Scientist: The target is an ArsR family transcriptional regulator from Spirochaetota: MITFKYGEALVWAVRDPERSRIIRLLAERRAHVSDIEQELGIPAHRVVSHLELLASVNLVEHTVTADTYPEYTVSRSMRPLINNYLAIGTQQTGENYPRARS

The starting nanobody is: QVQLVESGGGLVQPGGSLRLSCAASGFTSDVPIMGWFRQDPGKEREFVAALFVLSNIAAYADSVKGRFTISRDNAKNTLYLQMNNPKPEDTAVYYCARATKKGRPGRPETYDYWGQGTQVTVSS

The predicted pose of the binder on its target:
Amino acid sequence: MITFKYGEALVWAVRDPERSRIIRLLAERRAHVSDIEQELGIPAHRVVSHLELLASVNLVEHTVTADTYPEYTVSRSMRPLINNYLAIGTQQTGENYPRARS
Amino acid sequence: QVQLVESGGGLVQPGGSLRLSCAASGFTSDVPIMGWFRQDPGKEREFVAALFVLSNIAAYADSVKGRFTISRDNAKNTLYLQMNNPKPEDTAVYYCARATKKGRPGRPETYDYWGQGTQVTVSS
């Protein structure tokens, strides 16, 4: 089982402040590239580069239909891990990852 | 002058393959959606596939998923439709299309520019 592998990918991926902001937005709602560009002030080409990297490590996914323009969201399988990261990442208490105190 | 020109149509046997091309000229910038539609005489144009240019994501009609692949040559402003394992019901005139605004890719009304079409015939 490779649970730690996914956790390490998340920590590595969000070292970039722009990717951290993108993940936070997509954890709250689905969005198009243009929505992310407008809300975060990140040029669309950089948004796409970030989304490609996040998708490559299964942190985000997109919907594809004939009826809508594509929307991105955090990966369903990774949502519990991402939610836990976002809760820890907003704290100023110095709490470690869920592995916690020895 | 904006122009879309399809090529690569023709006769193909069931289970074979065919690749359609759509060369674009006269566009000053990339458009958000490029698409392929098809049409039998007397019927409305039917959605086949679309490419969302900025993200390079593709959408397909259910009837062609797994058999057709849409792609673009980034350098040559050329759109492709790879048609693998075609069936007799894929026989139609195929049209290349581009939309200048975001919209629903499966709706013909979304698209502002259309090619003249290329005939694909899948022998029965």
């Amino acid at each position: 089982m490779i649970t730690f592998k996914y956790g390490e990918a998340l920590v590595w991926a969000v070292r970039d402040p722009e990717r951290s902001r993108i993940i936070r937005l997509l954890a709250e709602r689905r969005a198009h590239v243009s929505d992310i560009e407008q809300e975060l002030g990140i040029p669309a080409h950089r948004v796409v580069s970030h989304l490609e990297l996040l998708a490559s490590v299964n942190l985000v996914e997109h919907t594809v239909t004939a009826d809508t323009y594509p929307e991105y969201t955090v990966s369903r399988s990774m949502r519990p891990l991402i939610n836990n990261y976002l809760a820890i990442g907003t704290q100023q208490t110095g709490e470690n990852y869920p592995r916690a105190r020895s | 002058q904006v122009q879309l020109v399809e090529s690569g149509g023709g006769l193909v046997q069931p289970g074979g393959s065919l690749r359609l091309s759509c060369a674009a000229s006269g566009f000053t910038s990339d458009v958000p959606i490029m698409g392929w539609f098809r049409q039998d005489p007397g019927k409305e144009r039917e959605f086949v596939a679309a490419l969302f240019v900025l993200s390079n994501i593709a959408a397909y009609a259910d009837s062609v998923k797994g058999r057709f692949t849409i792609s673009r040559d980034n350098a040559k402003n050329t759109l492709y439709l790879q048609m693998n394992n075609p069936k007799p019901e894929d026989t139609a005139v195929y049209y290349c299309a581009r939309a200048t605004k975001k919209g629903r890719p499966g709706r013909p009304e979304t698209y502002d520019y259309w090619g003249q079409g290329t005939q694909v015939t899948v022998s029965s």

Colleague: All structures and binding effects here are computed estimates, untested by experiment.

Scientist: Numbering each chain sequentially, the first step pairs I57F in the binder's CDR2 with R104Y in CDR3. What happens?

Colleague: Ile57 rests against the target's His62, Val64, Pro70 and Tyr72, and Arg104 against its Asp67. The pair is predicted to destabilize the complex greatly, so the starting design remains the reference. No reliable binding pose emerges. The new rings may fit poorly, but there are no contacts to judge by.

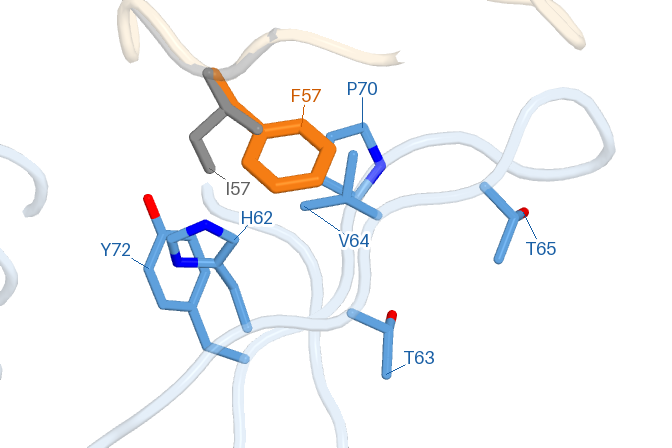
I57F is overlaid on the earlier pose near target His62, Val64, Pro70 and Tyr72, with the old side chain gray, the new one orange and target residues blue. Only one of the repeated predictions is pictured each time, with dashes for its possible hydrogen bonds; a bond that most other predictions lack is treated as absent in the text.

Scientist: What about P32L in CDR1 with S55E in CDR2?

Colleague: Pro32 only grazes target Tyr69, as Ser55 does target Val48 and Tyr72. This variant is expected to be a much stronger binder and becomes the reference. Leu32 stays peripheral, while Glu55 lies against target Val33 and Pro70, and binder Pro105 loses target Thr68. Glutamate's longer chain may reach surface that serine cannot, though neither mutation is tested alone.

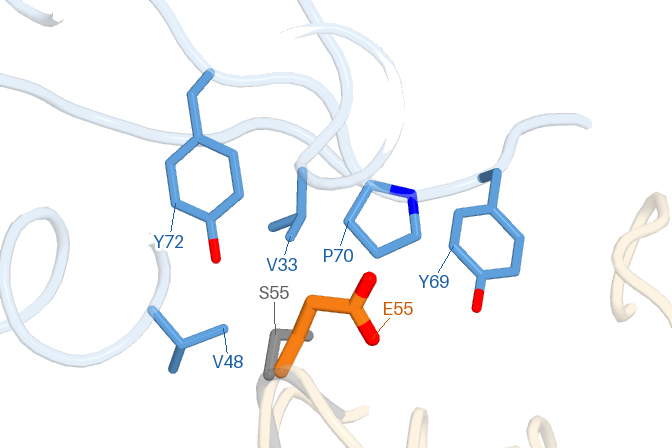
S55E is shown with target Val33, Val48, Pro70 and Tyr72.

Scientist: With those two carried forward, how do L54I and E55F fare in CDR2?

Colleague: Leu54 contacts target Val48, and Glu55 meets target Val33 and Pro70. The mutations are expected to hurt badly. Phe55 spreads across target Val33, Val48, Tyr69 and Pro70, but Ile54 hardly reaches the target, and binder Ile33 loses Tyr69. The ring may gain its contacts at the expense of other binder residues.

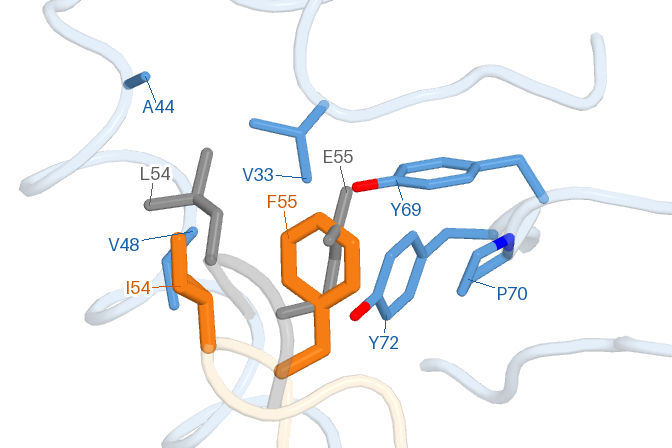
E55F and L54I appear beside target Val33, Val48, Tyr69 and Pro70.

Scientist: And F52I in CDR2 with K102L in CDR3?

Colleague: Phe52 covers target Val64, Tyr69 and Pro70, while Lys102 hydrogen-bonds to target Ser34 and leans on Tyr69. A far weaker binder is expected. Both replacements keep Tyr69, but the Val64 contact and the hydrogen bond disappear, and binder Leu54 leaves target Val48. Isoleucine probably covers too little, and leucine's side chain cannot donate a hydrogen bond.

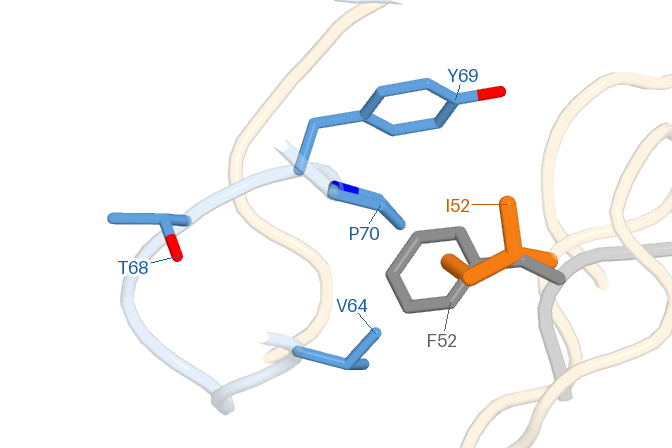
F52I is drawn with target Val64, Thr68, Tyr69 and Pro70.

Scientist: What do L54K and E55M do?

Colleague: They replace the leucine on target Val48 and the glutamate on target Val33 and Pro70. Together they are predicted to destabilize the complex. Met55 adds target Tyr69 and Tyr72, but Lys54 only brushes Val48. A charged side chain may be a poor partner for that nonpolar valine.

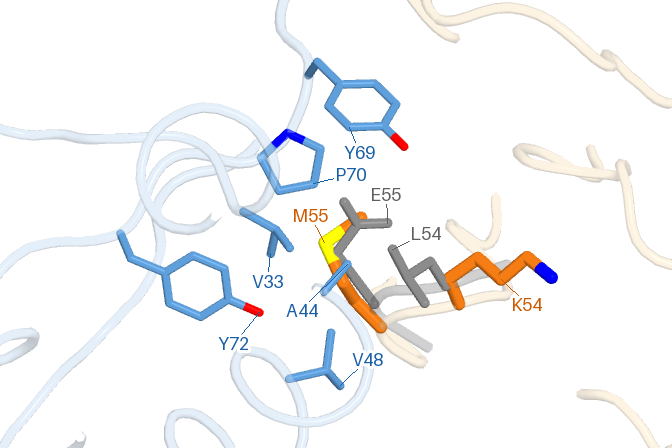
E55M and L54K are shown among target Val33, Val48, Tyr69, Pro70 and Tyr72.

Scientist: Suppose the step is E55L with K102R?

Colleague: Glu55 again starts on target Val33 and Pro70, and Lys102 on target Ser34 and Tyr69. This is expected to hurt. Leu55 keeps the same partners, and Arg102 retains Tyr69 and the Ser34 hydrogen bond while adding target His32. The contacts do not explain the decline.

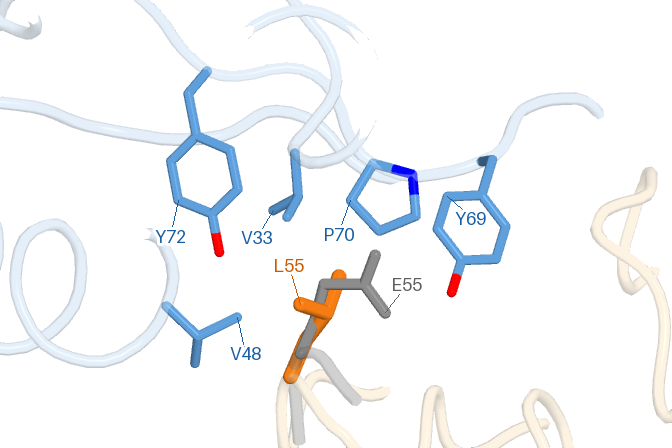
E55L appears with target Val33, Tyr69 and Pro70.

Scientist: How about E55F with G106R in CDR3?

Colleague: Glu55 sits against target Val33 and Pro70, and Gly106 shares a backbone-to-backbone hydrogen bond with target Ala66. The step is predicted to destabilize the complex severely. The binder cannot be placed with confidence. Arginine might disturb a backbone shape that glycine permits, although E55F is also part of an earlier large loss.

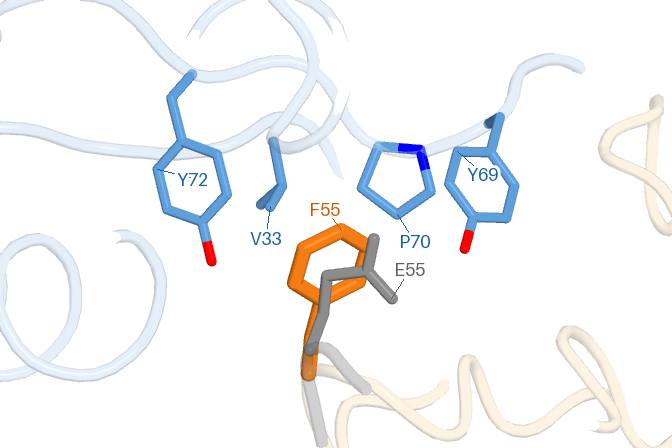
E55F is pictured near target Val33, Tyr69, Pro70 and Tyr72.

Scientist: What follows from L54D and I57F?

Colleague: In the reference, Leu54 touches target Val48, and Ile57 touches target His62 and Val64. The variant is expected to be a much weaker binder. Phe57 adds target Pro70 and Tyr72, and binder Lys102 gains a salt bridge to target Asp35, yet Asp54 scarcely meets the target. Losing leucine's nonpolar packing may outweigh those gains, or the ring may fit awkwardly.

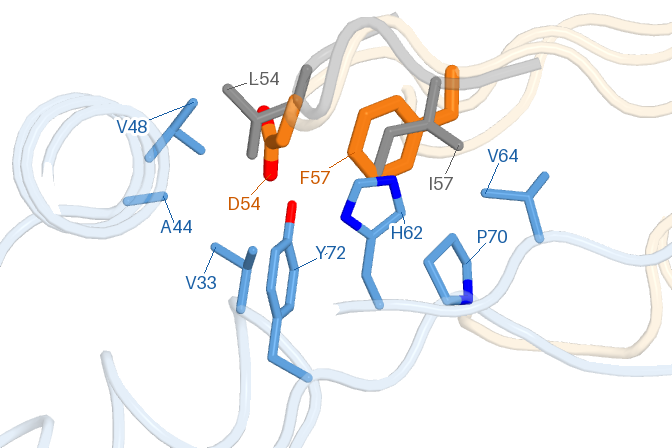
I57F and L54D are drawn with target Ala44, Val48, His62, Val64, Pro70 and Tyr72.

Scientist: And L32V together with E55L?

Colleague: Leu32 just skims target Tyr69, while Glu55 contacts target Val33 and Pro70. These mutations are expected to hurt. Both new side chains settle against Tyr69, and Leu55 keeps glutamate's partners, so lost packing is no explanation. Both steps containing E55L fall behind, which hints that the carboxylate matters.

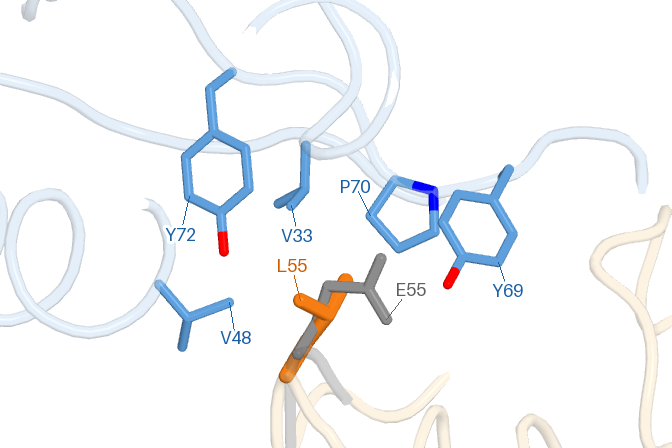
E55L is shown beside target Val33, Tyr69 and Pro70.

Scientist: What comes of L32G with K102R?

Colleague: Leu32 is at the edge of target Tyr69, while Lys102 lies on that ring and hydrogen-bonds to target Ser34. The pair is predicted to stabilize the complex, and both mutations join Glu55 in the new reference. Gly32 remains marginal, Arg102 rests on Ser34 and Tyr69 without the hydrogen bond, and Glu55 loses target Pro70. The contacts offer no clear reason. Since K102R also occurs in a losing pair, glycine may contribute by letting CDR1 relax.

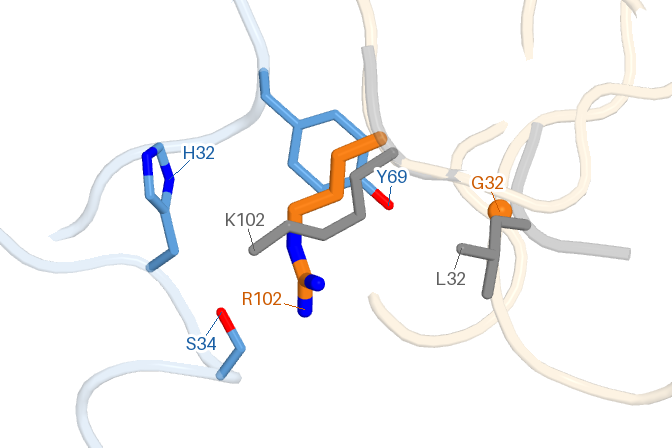
K102R and L32G appear with target His32, Ser34 and Tyr69.

Scientist: From that reference, what do E55D and I57F give?

Colleague: Glu55 now contacts target Val33, and Ile57 meets target His62, Val64, Pro70 and Tyr72. The result is expected to be a far weaker binder. Asp55 trades Val33 for target Val48 and a hydrogen bond to Tyr72, and Phe57 keeps isoleucine's partners. The binder's Gly32 backbone also bonds to target Tyr69, and Arg102 reaches target His32. These gains leave the loss unexplained, but every pair containing I57F does badly, suggesting a shape mismatch.

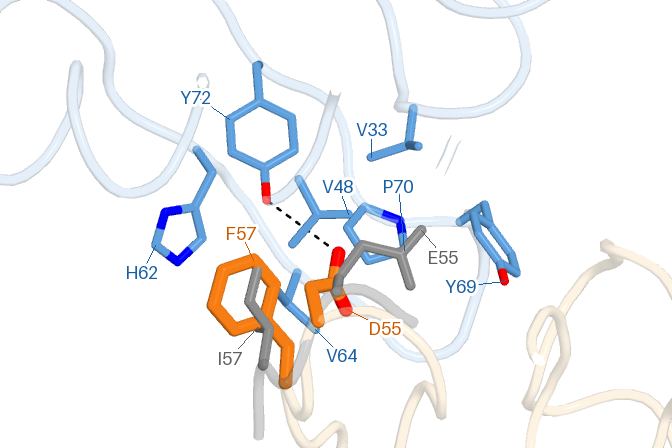
I57F and E55D are pictured among target Val33, Val48, His62, Val64, Pro70 and Tyr72.

Scientist: What about G32Y and R102P?

Colleague: Gly32 hardly meets target Tyr69, whereas Arg102 lies against both Tyr69 and target Ser34. This step is predicted to destabilize the complex. Tyr32 stays peripheral and Pro102 keeps only Tyr69, although binder Glu55 gains target Pro70 and both packing and a hydrogen bond with Tyr69. Proline may be too short to reach Ser34, or may constrain CDR3.

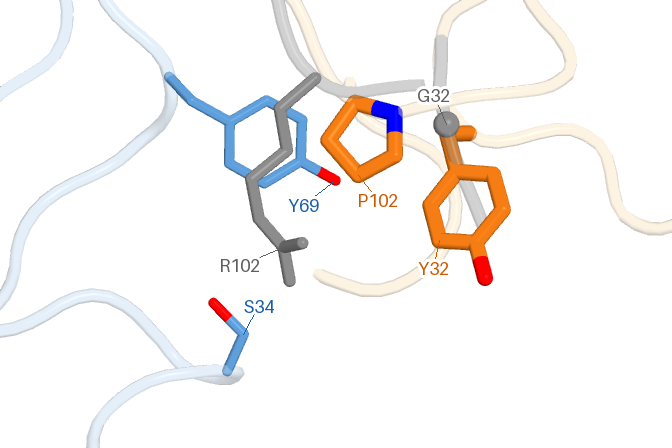
R102P and G32Y are shown with target Ser34 and Tyr69.

Scientist: How do E55K and A59Y, both in CDR2, turn out?

Colleague: Glu55 rests on target Val33, and Ala59 lightly brushes target Val64 and Thr65. The combination is expected to hurt greatly. No dependable pose results, so blaming either the charge reversal or tyrosine's bulk is conjecture.

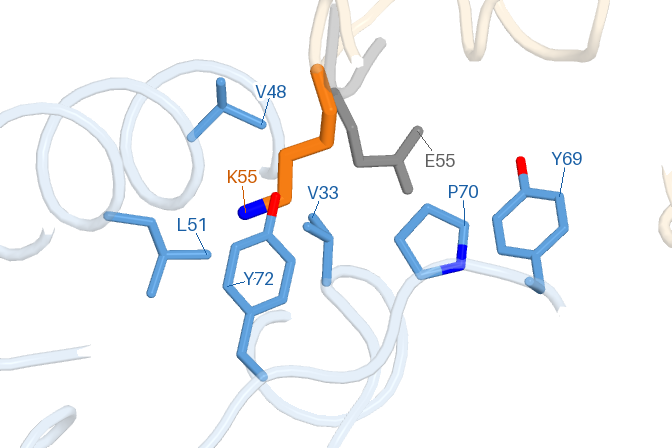
E55K is overlaid on the earlier pose near target Val33, Val48, Pro70 and Tyr72.

Scientist: And I33V in CDR1 with F52W?

Colleague: Binder Ile33 leans on target Tyr69, and Phe52 spans target Val64, Tyr69 and Pro70. These mutations are predicted to destabilize the complex strongly. The binder's new Val33 makes no lasting contact and Trp52 loses Val64, though Glu55 gains a hydrogen bond to target His32. Packing around Tyr69 seems sensitive to size, with valine perhaps too short and tryptophan too broad.

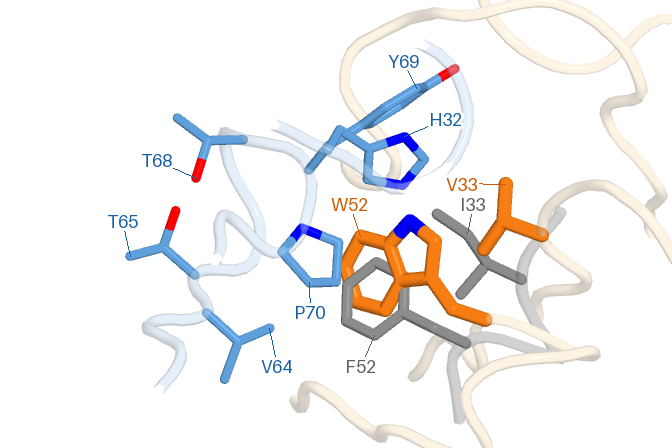
F52W and I33V appear beside target His32, Val64, Tyr69 and Pro70.

Scientist: What happens with I33N and L54E?

Colleague: Ile33 contacts target Tyr69, and Leu54 sits on Ala44 and Val48 in a target helix. A much weaker binder is expected. Asn33 has no persistent partner, and Glu54 only grazes Val48. Both mutations put polar groups where hydrocarbon met the target, probably giving up hydrophobic packing.

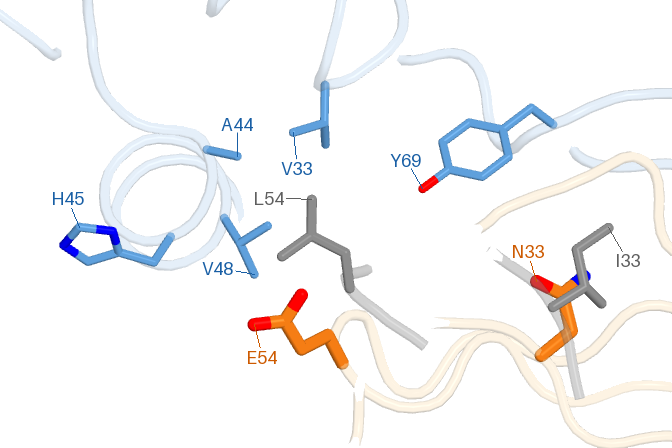
L54E and I33N are drawn with target Ala44, Val48 and Tyr69.

Scientist: What if E55S and R102K restore the starting residues at those positions?

Colleague: Glu55 touches target Val33, and Arg102 touches target Ser34 and Tyr69. Reverting them is expected to hurt a great deal. Lys102 keeps Tyr69 and recovers the Ser34 hydrogen bond, but Ser55 leaves Val33 and merely skims target Val48, Glu52 and Tyr72. That supports a role for glutamate's reach, without separating the two mutations.

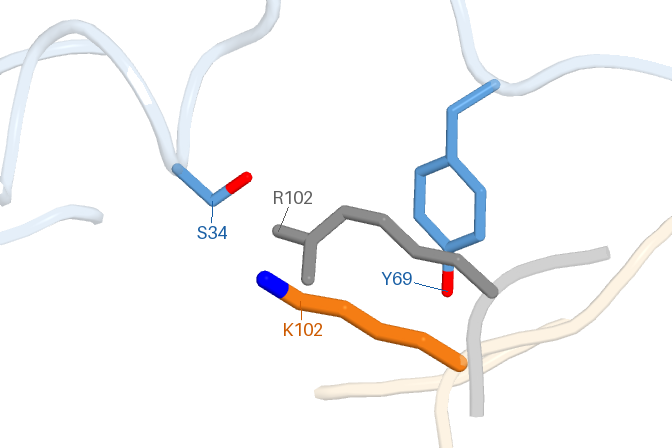
R102K is shown with target Ser34 and Tyr69.

Scientist: Which design is best overall?

Colleague: The one carrying P32G, S55E and K102R: QVQLVESGGGLVQPGGSLRLSCAASGFTSDVGIMGWFRQDPGKEREFVAALFVLENIAAYADSVKGRFTISRDNAKNTLYLQMNNPKPEDTAVYYCARATKRGRPGRPETYDYWGQGTQVTVSS

It is expected to be a much stronger binder than the starting design, and its modeled interface is moderately confident.

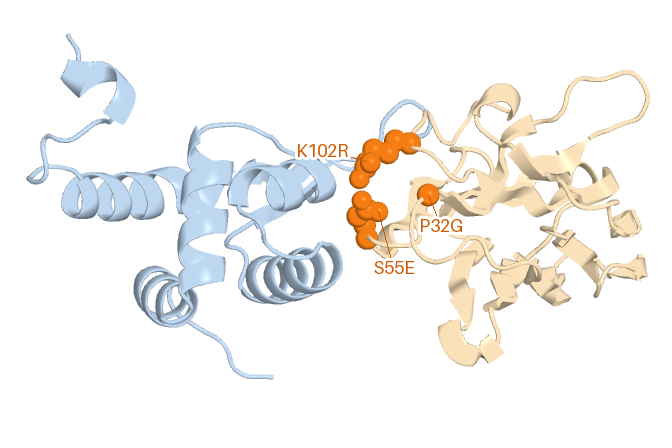
The whole final complex is shown with the target pale blue, the binder pale orange and side chains that differ from the start as orange spheres.

Scientist: So what does this target want from a binder?

Colleague: The predictions favor closely fitted nonpolar side chains around the target loop from Val64 to Pro70. Binder Ile33 and Phe52 meet Tyr69, and Ile57 spans that loop and the target's strand residues His62 and Tyr72. Binder Leu54 covers Ala44 and Val48 on the target helix. The binder's framework Phe47 and CDR3 Pro105 rest on target Ala66, which hydrogen-bonds to the Gly106 backbone, while Arg104 lies against target Asp67.

They also favor glutamate at binder position 55, against target Val33, and arginine at 102, against target Ser34 and Tyr69, when glycine occupies 32. They disfavor charge or beta-branching at 54, shortening Ile33, resizing Phe52, phenylalanine at 57 and every replacement tried for Glu55. Because the mutations come in pairs, each preference is an inference. Extra contacts alone are a poor guide, since several variants gain them and are still expected to be weaker binders.